# Fitting an antibody to the RRM domain of Negative elongation factor E

An arginine projects from a short helical stretch of the RRM domain of human Negative elongation factor E, beside a sheet bearing aromatic side chains and an acidic loop. This is the site addressed by an antibody Fv. Every structure and binding effect described here comes from computation, not experiment.

Target: NTLYVYGEDMTPTLLRGAFSPFGNIIDLSMDPPRNCAFVTYEKMESADQAVAELNGTQVESVQLKVNIARK

Starting antibody: VH: EVQLLQSGAELVRPGALVKLSCKASGFTITDYAIHWVKQRPEQGLEWFGWIDPEYDFTIYDPKFQGKASITADTSSNTAYLQLSSLTSEDTAVYYCAGQDLDIKALVYWGQGTSVTVSS VL: DVLMTQTPLSLPVSLGDQASISCRSSQSYLSKSARDRLEWYLQKPGQSPKLLIYKISNRYSGVPDRFSGSGSGTDFTLKISRVEAEDLGVYYCFQTFFNSPTFGGGTKLEIK

This is the structural model for those sequences.
């Protein structure tokens, strides 16, 4: 239920705005030097929906790649 | 002392599967992104995917989704490329390249692995 | 996908000439920090590609100062002030403006 999110110049505000419509976010962490973040939803369905809706899309000036984190 | 050393040439039949390796020495692969680039005979360079070995995260060019599988083994400091359902279109030299996280460019290149798919 | 168009496809020169290679992208990139993610690579015959220029105009370590890069928006140029024999090969531009990087088609620098 954790997503790996890749994108240039992501901010916590951008991530919460883009990902909160799909469900309750219980954790958000970022690794800015690697241009990535991890978003954890309470429910797996929310994670699946977020991948389907956001992967490959542009939010503001940020092109997002989103997938289920393997770890 | 710094290098990416790729596995040897492969001669395989259509429909086969091949797994190529890309071993780093002189640096730790988790400090880089590892990109894979295809070059068909007498053709240009074609990027098709990369992996972040620290997080085991991959991005593929959509044209290669399902064809290529990129993985990494951090304990052996080696990245891997698996190509499946090989056809003559897959005959090419395959390069791995390390992307520096600061300058964001492909600073280290392997010597390339030639894959020949013949019927 | 972003298409990178290089011109010319073949550039015959005499040693000592100045050479100029053009690269144009089909899109201008969206993010300010990714706006300059354009690189140049040289692939000499029988060798792997080597990085020459990153972030439009920065020479990588060990690259001679006769190489220079410039450009902005969708138009980028690599110049070689005095071509030497070791400069012969195929030059590629490479964009990482977006998450799916692409190479240009290549420009072969050769003796006329």
């Amino acid at each position: 239920n954790t997503l790996y999110v890749y994108g240039e110049d992501m901010t916590p505000t951008l991530l919460r705005g883009a990902f909160s419509p799909f469900g309750n976010i219980i954790d958000l962490s970022m690794d800015p030097p690697r241009n990535c973040a991890f978003v954890t939803y309470e429910k797996m369905e929310s994670a699946d929906q977020a991948v389907a809706e956001l992967n490959g899309t542009q939010v503001e000036s940020v092109q997002l790649k989103v997938n289920i984190a393997r770890k | 002392e710094v290098q990416l050393l790729q596995s040897g040439a492969e001669l395989v039949r259509p429909g086969a599967l091949v797994k190529l390796s890309c071993k780093a020495s002189g640096f730790t692969i988790t400090d880089y992104a590892i990109h894979w680039v295809k070059q068909r005979p007498e053709q240009g360079l074609e990027w098709f995917g990369w992996i972040d070995p620290e997080y085991d995260f991959t991005i593929y060019d959509p044209k290669f989704q399902g064809k290529a599988s990129i993985t990494a083994d951090t304990s052996s400091n080696t990245a891997y490329l698996q190509l499946s359902s090989l056809t003559s279109e897959d005959t090419a030299v395959y390069y791995c390249a390390g992307q520096d996280l600061d300058i964001k460019a492909l600073v280290y290149w392997g010597q390339g692995t030639s894959v020949t798919v013949s019927s | 996908d972003v298409l990178m168009t290089q011109t010319p496809l073949s550039l015959p020169v005499s040693l000592g000439d100045q050479a100029s290679i053009s690269c144009r992208s089909s899109q201008s990139y969206l993010s300010k920090s990714a706006r300059d993610r354009l690189e140049w690579y040289l692939q000499k015959p029988g060798q792997s590609p080597k990085l020459l220029i990153y972030k439009i105009s920065n020479r990588y370590s060990g690259v001679p100062d006769r190489f220079s890069g410039s450009g902005s928006g969708t138009d980028f140029t690599l110049k070689i002030s005095r071509v030497e024999a070791e400069d012969l090969g195929v030059y590629y531009c490479f964009q990482t403006f977006f998450n799916s990087p692409t190479f240009g088609g290549g420009t072969k620098l050769e003796i006329k």

Each chain is numbered sequentially. Antibody residues are labelled heavy or light, and unlabelled residues belong to the target. Each mutant is built on, and compared with, the best design so far, called the incumbent.

## 1. Heavy 55, heavy 57 and light 32

The swaps are heavy tyrosine 55 to histidine, heavy phenylalanine 57 to leucine and light lysine 32 to arginine. In CDR-H2, heavy Tyr55 lies against Tyr4, Asp31, Arg34, Cys36 and Phe38 and hydrogen-bonds to Asp31, while heavy Phe57 meets Tyr4 and Asn67. Light Lys32 grazes Asp9.

The mutant ranks far worse, and no reliable complex emerges. Shrinking two aromatic side chains may leave the sheet poorly covered, though no single swap can be blamed.

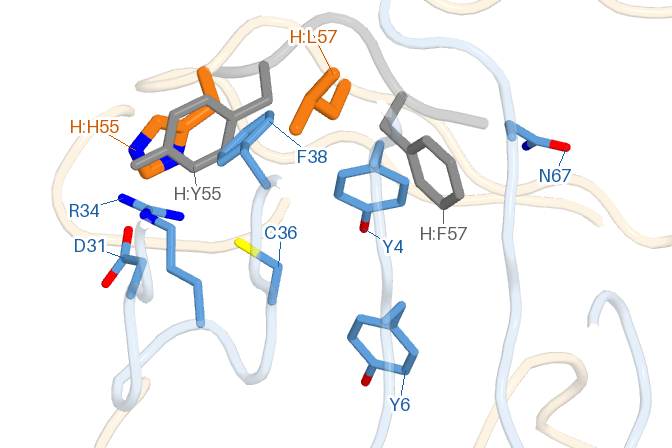
Heavy tyrosine 55 to histidine and phenylalanine 57 to leucine near Tyr4, Asp31, Arg34 and Phe38, with old side chains gray, new ones orange and target residues blue. These views use one predicted model apiece and draw its polar contacts as dashes; some don't hold up in repeat predictions, and the text doesn't count them.

## 2. Light 100

Light serine 100 to glutamine alters a CDR-L3 residue with no lasting target contact.

The swap is predicted to be tolerated, and the incumbent stays. Glutamine finds no partner either, which probably explains the indifference.

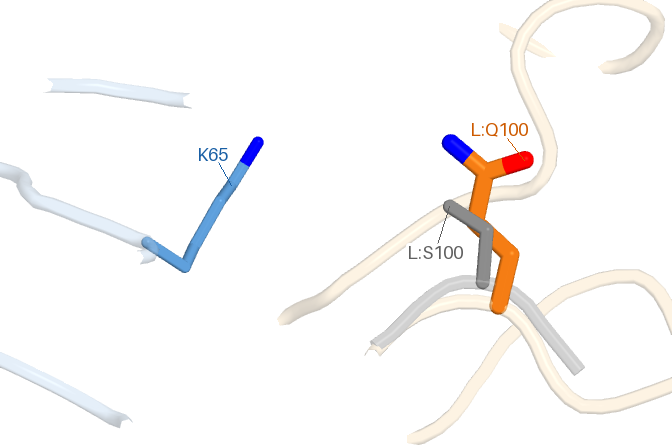
Light serine 100 to glutamine, with the target's Lys65.

## 3. Heavy 55 and heavy 101

Heavy tyrosine 55 to valine accompanies heavy leucine 101 to asparagine. Both original residues touch Arg34, the leucine from CDR-H3.

Together they are predicted to diminish binding sharply, and the model cannot place the antibody with confidence. Valine lacks tyrosine's reach and hydroxyl, and asparagine offers little nonpolar surface, so either could be responsible.

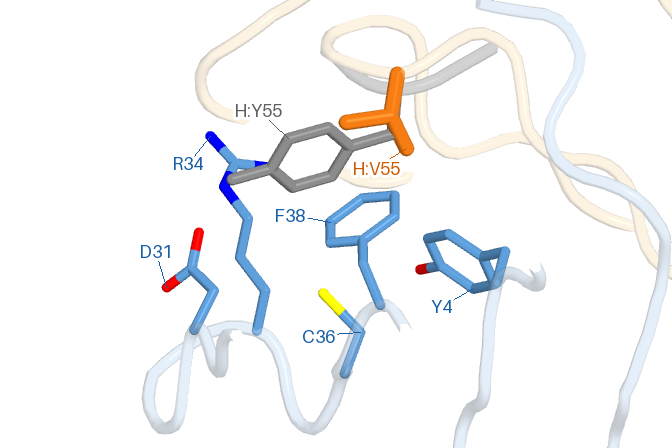
Heavy tyrosine 55 to valine, laid onto the earlier design's pose, near Tyr4, Asp31, Arg34, Cys36 and Phe38.

## 4. Heavy 55 and heavy 59

Heavy tyrosine 55 to glutamine is paired with heavy isoleucine 59 to valine. The tyrosine sits between the sheet and Arg34, and the isoleucine rests on Tyr6 and Lys65.

This mutant is far inferior by the score and has no dependable pose. Glutamine can hydrogen-bond but has no ring, suggesting that polarity alone is insufficient, although the shorter valine may also contribute.

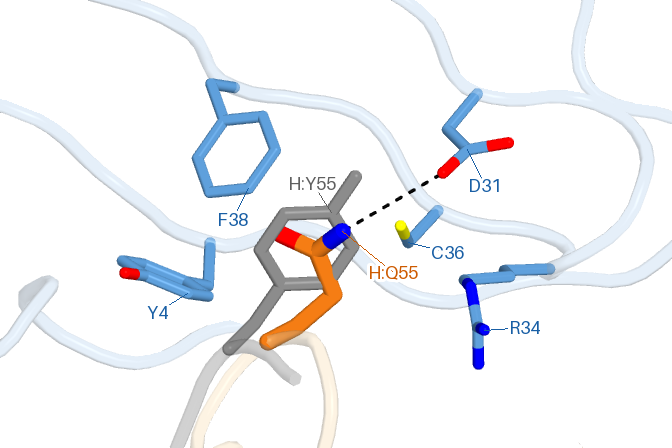
Heavy tyrosine 55 to glutamine near Tyr4, Asp31, Arg34, Cys36 and Phe38.

## 5. Heavy 52

Heavy aspartate 52 to tryptophan replaces the CDR-H2 residue that forms a salt bridge with Arg34.

The swap is predicted to be severely damaging, leaving the docking uncertain. Since it is made alone, the position clearly matters in the model. Lost charge pairing, crowding by the indole, or both could account for it.

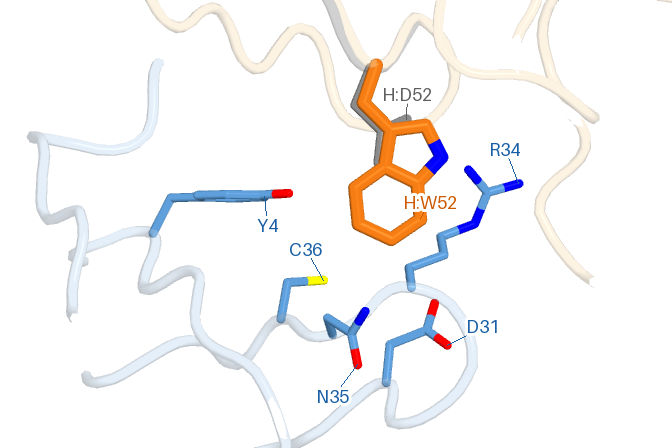
Heavy aspartate 52 to tryptophan, laid onto the earlier design's pose, near Asp31, Arg34 and Asn35.

## 6. Heavy 33

Heavy alanine 33 to isoleucine enlarges a CDR-H1 residue that has no regular contact with the target.

The modelled interaction gets stronger, and this mutant becomes the incumbent. Heavy Ile33 just reaches Arg34. Farther away, light Ser31 settles against Asp9, light Lys32 makes a backbone hydrogen bond to Asp9, and light Asn99 hydrogen-bonds to Gln63. The added bulk may fill spare room and subtly reseat the antibody.

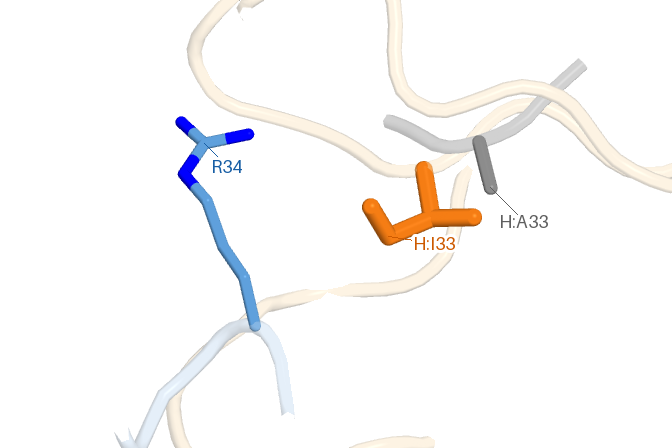
Heavy alanine 33 to isoleucine beside Arg34.

## 7. Heavy 101

Heavy leucine 101 to lysine changes a side chain that leans on Arg34.

The mutant ranks far worse, with no trustworthy binding geometry. A likely reason is that a nonpolar neighbour of the arginine has become a repelling positive charge.

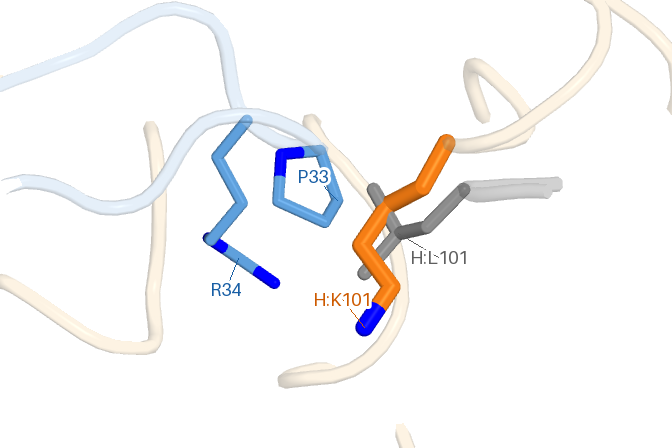
Heavy leucine 101 to lysine beside Pro33 and Arg34.

## 8. Light 29

Light tyrosine 29 to leucine affects a CDR-L1 residue that does not consistently touch the target.

The ranking is essentially unchanged, so the incumbent remains. Leucine also stays clear of the target. The light-chain contacts gained in mutant 6 disappear, while light Asn99 bonds to the Gln63 backbone instead, hinting that those particular contacts count for little.

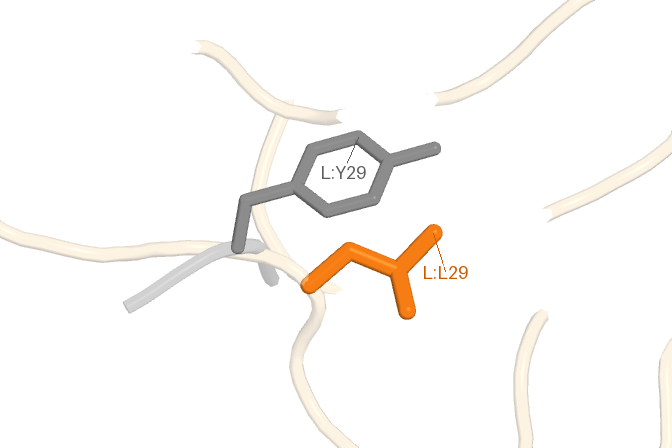
Light tyrosine 29 to leucine, with no target residue close enough to draw.

## 9. Heavy 55 and light 33

Heavy tyrosine 55 to isoleucine comes with light serine 33 to aspartate. The tyrosine hydrogen-bonds to Asp31 amid its packing contacts, and the serine hydrogen-bonds to Asp9.

The pair is predicted to be highly damaging, and no convincing complex forms. Isoleucine cannot reproduce a flat ring with a polar tip, and aspartate brings negative charge to the acidic Glu8 and Asp9 loop. Both explanations are plausible.

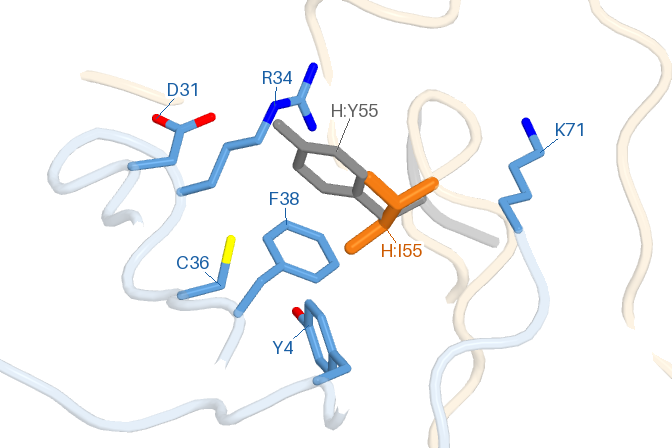
Heavy tyrosine 55 to isoleucine near Tyr4, Asp31, Arg34, Cys36 and Phe38.

## 10. Heavy 54 and light 98

The swaps are heavy glutamate 54 to lysine and light phenylalanine 98 to asparagine. The glutamate lies along Arg34, and the phenylalanine only brushes Gln63.

The combination is predicted to boost binding and takes over as incumbent. Heavy Lys54 forms a salt bridge with Asp31 and still lies against Arg34, despite their like charges. Light Asn98 has no stable contact, light Ser33 gains a hydrogen bond to Glu8, and light Asn99 loses its bond to Gln63. The new salt bridge may outweigh the repulsion, but neither swap is tested alone.

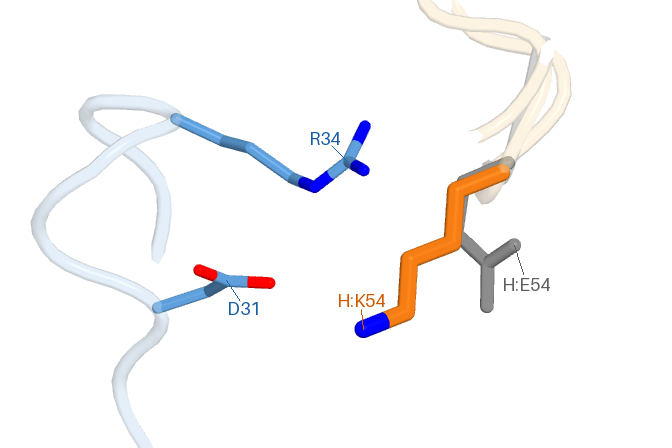
Heavy glutamate 54 to lysine beside Asp31 and Arg34.

## 11. Light 99

Light asparagine 99 to glycine removes a side chain that now touches Tyr6.

The mutant ranks about level with the incumbent and is not kept. Glycine makes no lasting contact, and light Ala34 parts from Glu8. Both lost contacts appear dispensable.

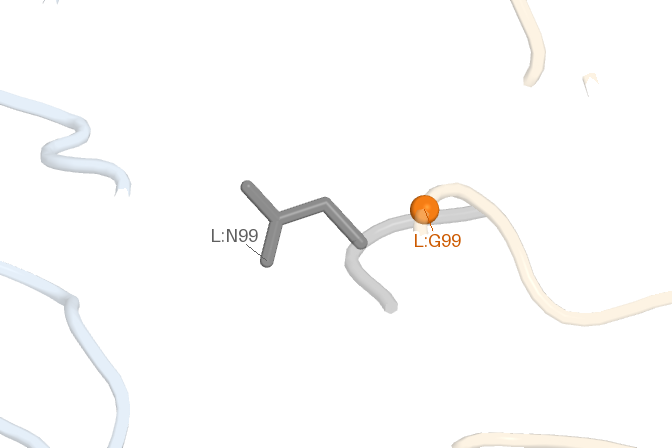
Light asparagine 99 to glycine, with the old binder laid onto the new pose and no target residue close enough to draw.

## 12. Heavy 58, heavy 101 and light 98

This mutant combines heavy threonine 58 to serine, heavy leucine 101 to phenylalanine and light asparagine 98 to tryptophan. Only the leucine steadily touches the target, at Arg34.

The modelled interaction gets weaker. Heavy Phe101 still meets Arg34, and the other new residues engage nothing. Heavy Lys104 loses its hydrogen bond to the Pro33 backbone, and light Ser31 and light Lys32 lose theirs to Asp9. The larger rings may displace nearby loops, though their effects cannot be separated.

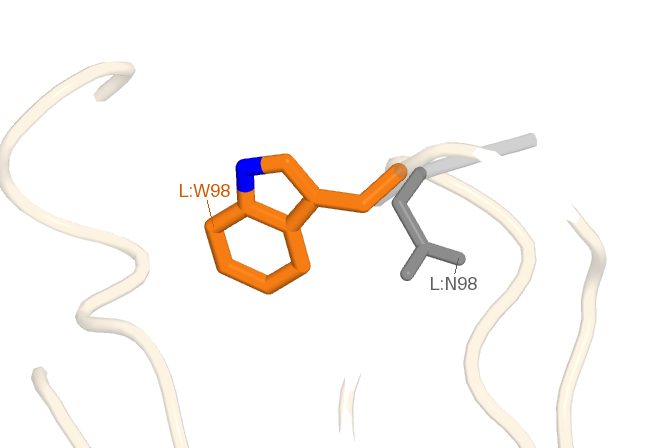
Light asparagine 98 to tryptophan, with no target residue close enough to draw.

## 13. Heavy 99

Heavy glutamine 99 to tyrosine changes a CDR-H3 residue without a persistent target contact.

The result is neutral by the score, and the incumbent holds. The ring finds no target surface, so it presumably has little to add.

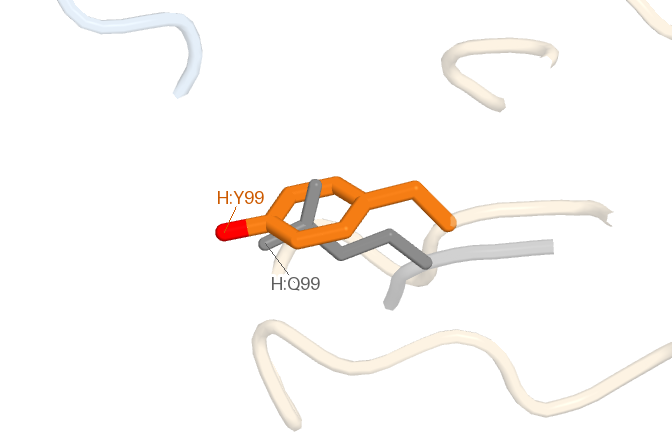
Heavy glutamine 99 to tyrosine, with no target residue close enough to draw.

## 14. Heavy 30, light 29 and light 100

Heavy threonine 30 to isoleucine joins light tyrosine 29 to valine and light serine 100 to glutamine. The threonine hydrogen-bonds to Arg34 through its backbone, while neither light residue has a steady contact.

The set is predicted to be advantageous and is carried forward. Heavy Ile30 keeps the backbone bond, and both light positions remain unengaged. Heavy Leu101 and heavy Lys104 now press on Pro33, and the lysine adds a hydrogen bond to Asn35. A closer fit of CDR-H3 may explain the gain, but the contacts do not reveal which swap causes it.

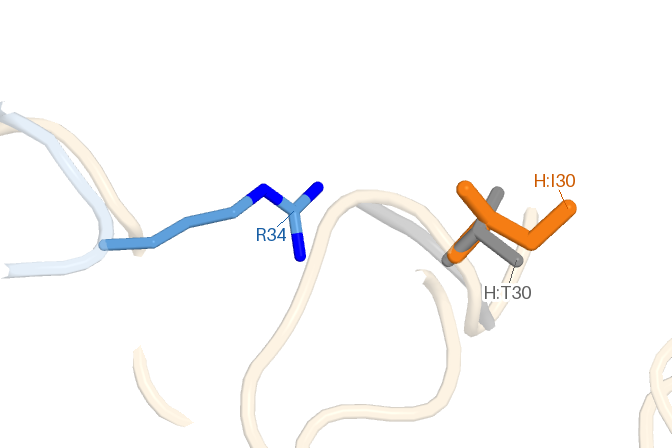
Heavy threonine 30 to isoleucine beside Arg34.

## 15. Heavy 57, heavy 101 and light 97

The swaps are heavy phenylalanine 57 to valine, heavy leucine 101 to phenylalanine and light phenylalanine 97 to leucine. Heavy Phe57 covers Tyr4 and Tyr6, heavy Leu101 covers Pro33 and Arg34, and light Phe97 has no regular target partner.

The mutant ranks worse and is set aside. Heavy Val57 reaches only Tyr4, heavy Phe101 keeps the leucine's partners, and light Leu97 remains unengaged. Heavy Ile59 gains contact with Lys65, but heavy Tyr55 leaves Tyr4 and heavy Lys104 loses its bond to Asn35. Thinner coverage of the sheet may be costly, as may phenylalanine at heavy 101, which again coincides with a lost heavy Lys104 hydrogen bond.

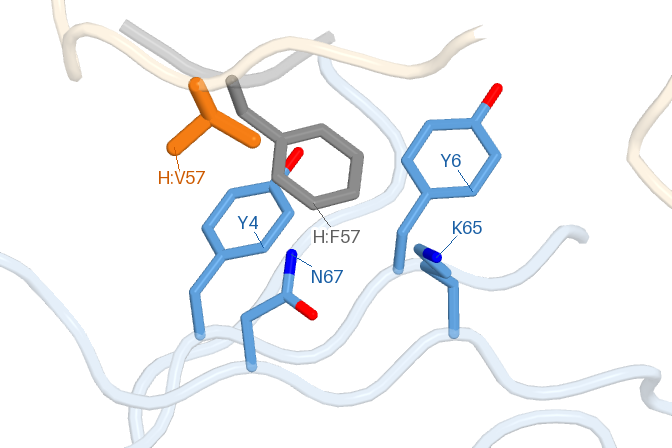
Heavy phenylalanine 57 to valine near Tyr4, Tyr6, Lys65 and Asn67.

## What the target asks of a binder

The best design is mutant 14, which ranks far better than the start and has a moderately confident predicted interface. It carries heavy Ile30, Ile33 and Lys54, and light Val29, Asn98 and Gln100.

Final antibody: VH: EVQLLQSGAELVRPGALVKLSCKASGFTIIDYIIHWVKQRPEQGLEWFGWIDPKYDFTIYDPKFQGKASITADTSSNTAYLQLSSLTSEDTAVYYCAGQDLDIKALVYWGQGTSVTVSS VL: DVLMTQTPLSLPVSLGDQASISCRSSQSVLSKSARDRLEWYLQKPGQSPKLLIYKISNRYSGVPDRFSGSGSGTDFTLKISRVEAEDLGVYYCFQTFNNQPTFGGGTKLEIK

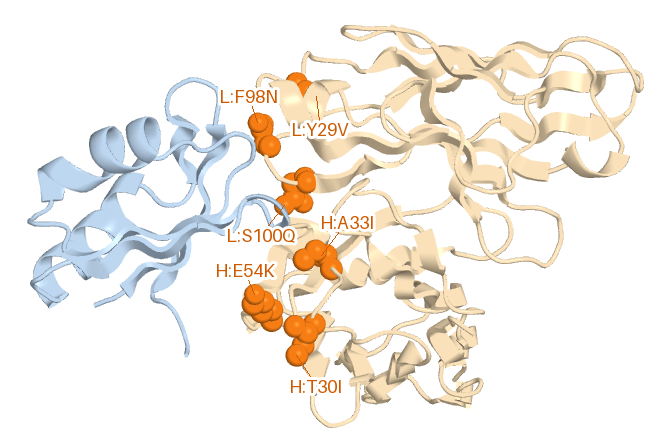
The final complex, with the target pale blue, the binder pale orange and side chains that differ from the start as orange spheres.

The predictions favor surrounding Arg34 with a compact acid at heavy 52, leucine at heavy 101 and a backbone hydrogen bond from heavy 30, with isoleucine nearby at heavy 33. On the sheet they favor tyrosine at heavy 55 and phenylalanine at heavy 57, although both are replaced only alongside other swaps. Lysine at heavy 54 appears to suit Asp31.

Among contacts never tested alone, heavy Trp50 and heavy Ile59 cover Tyr6, heavy Asp56 pairs with Arg70, and heavy Lys104 holds Pro33 and Asn35. Light Ser31, light Ser33 and light Arg37 supply hydrogen bonds and positive charge to the Glu8 and Asp9 loop. Light 29, 99 and 100 and heavy 99 tolerate the single swaps tried.

The predictions argue most clearly against tryptophan at heavy 52 and lysine at heavy 101. Less directly, they discourage smaller residues at heavy 55 and 57, phenylalanine at heavy 101, and an acid facing Asp9.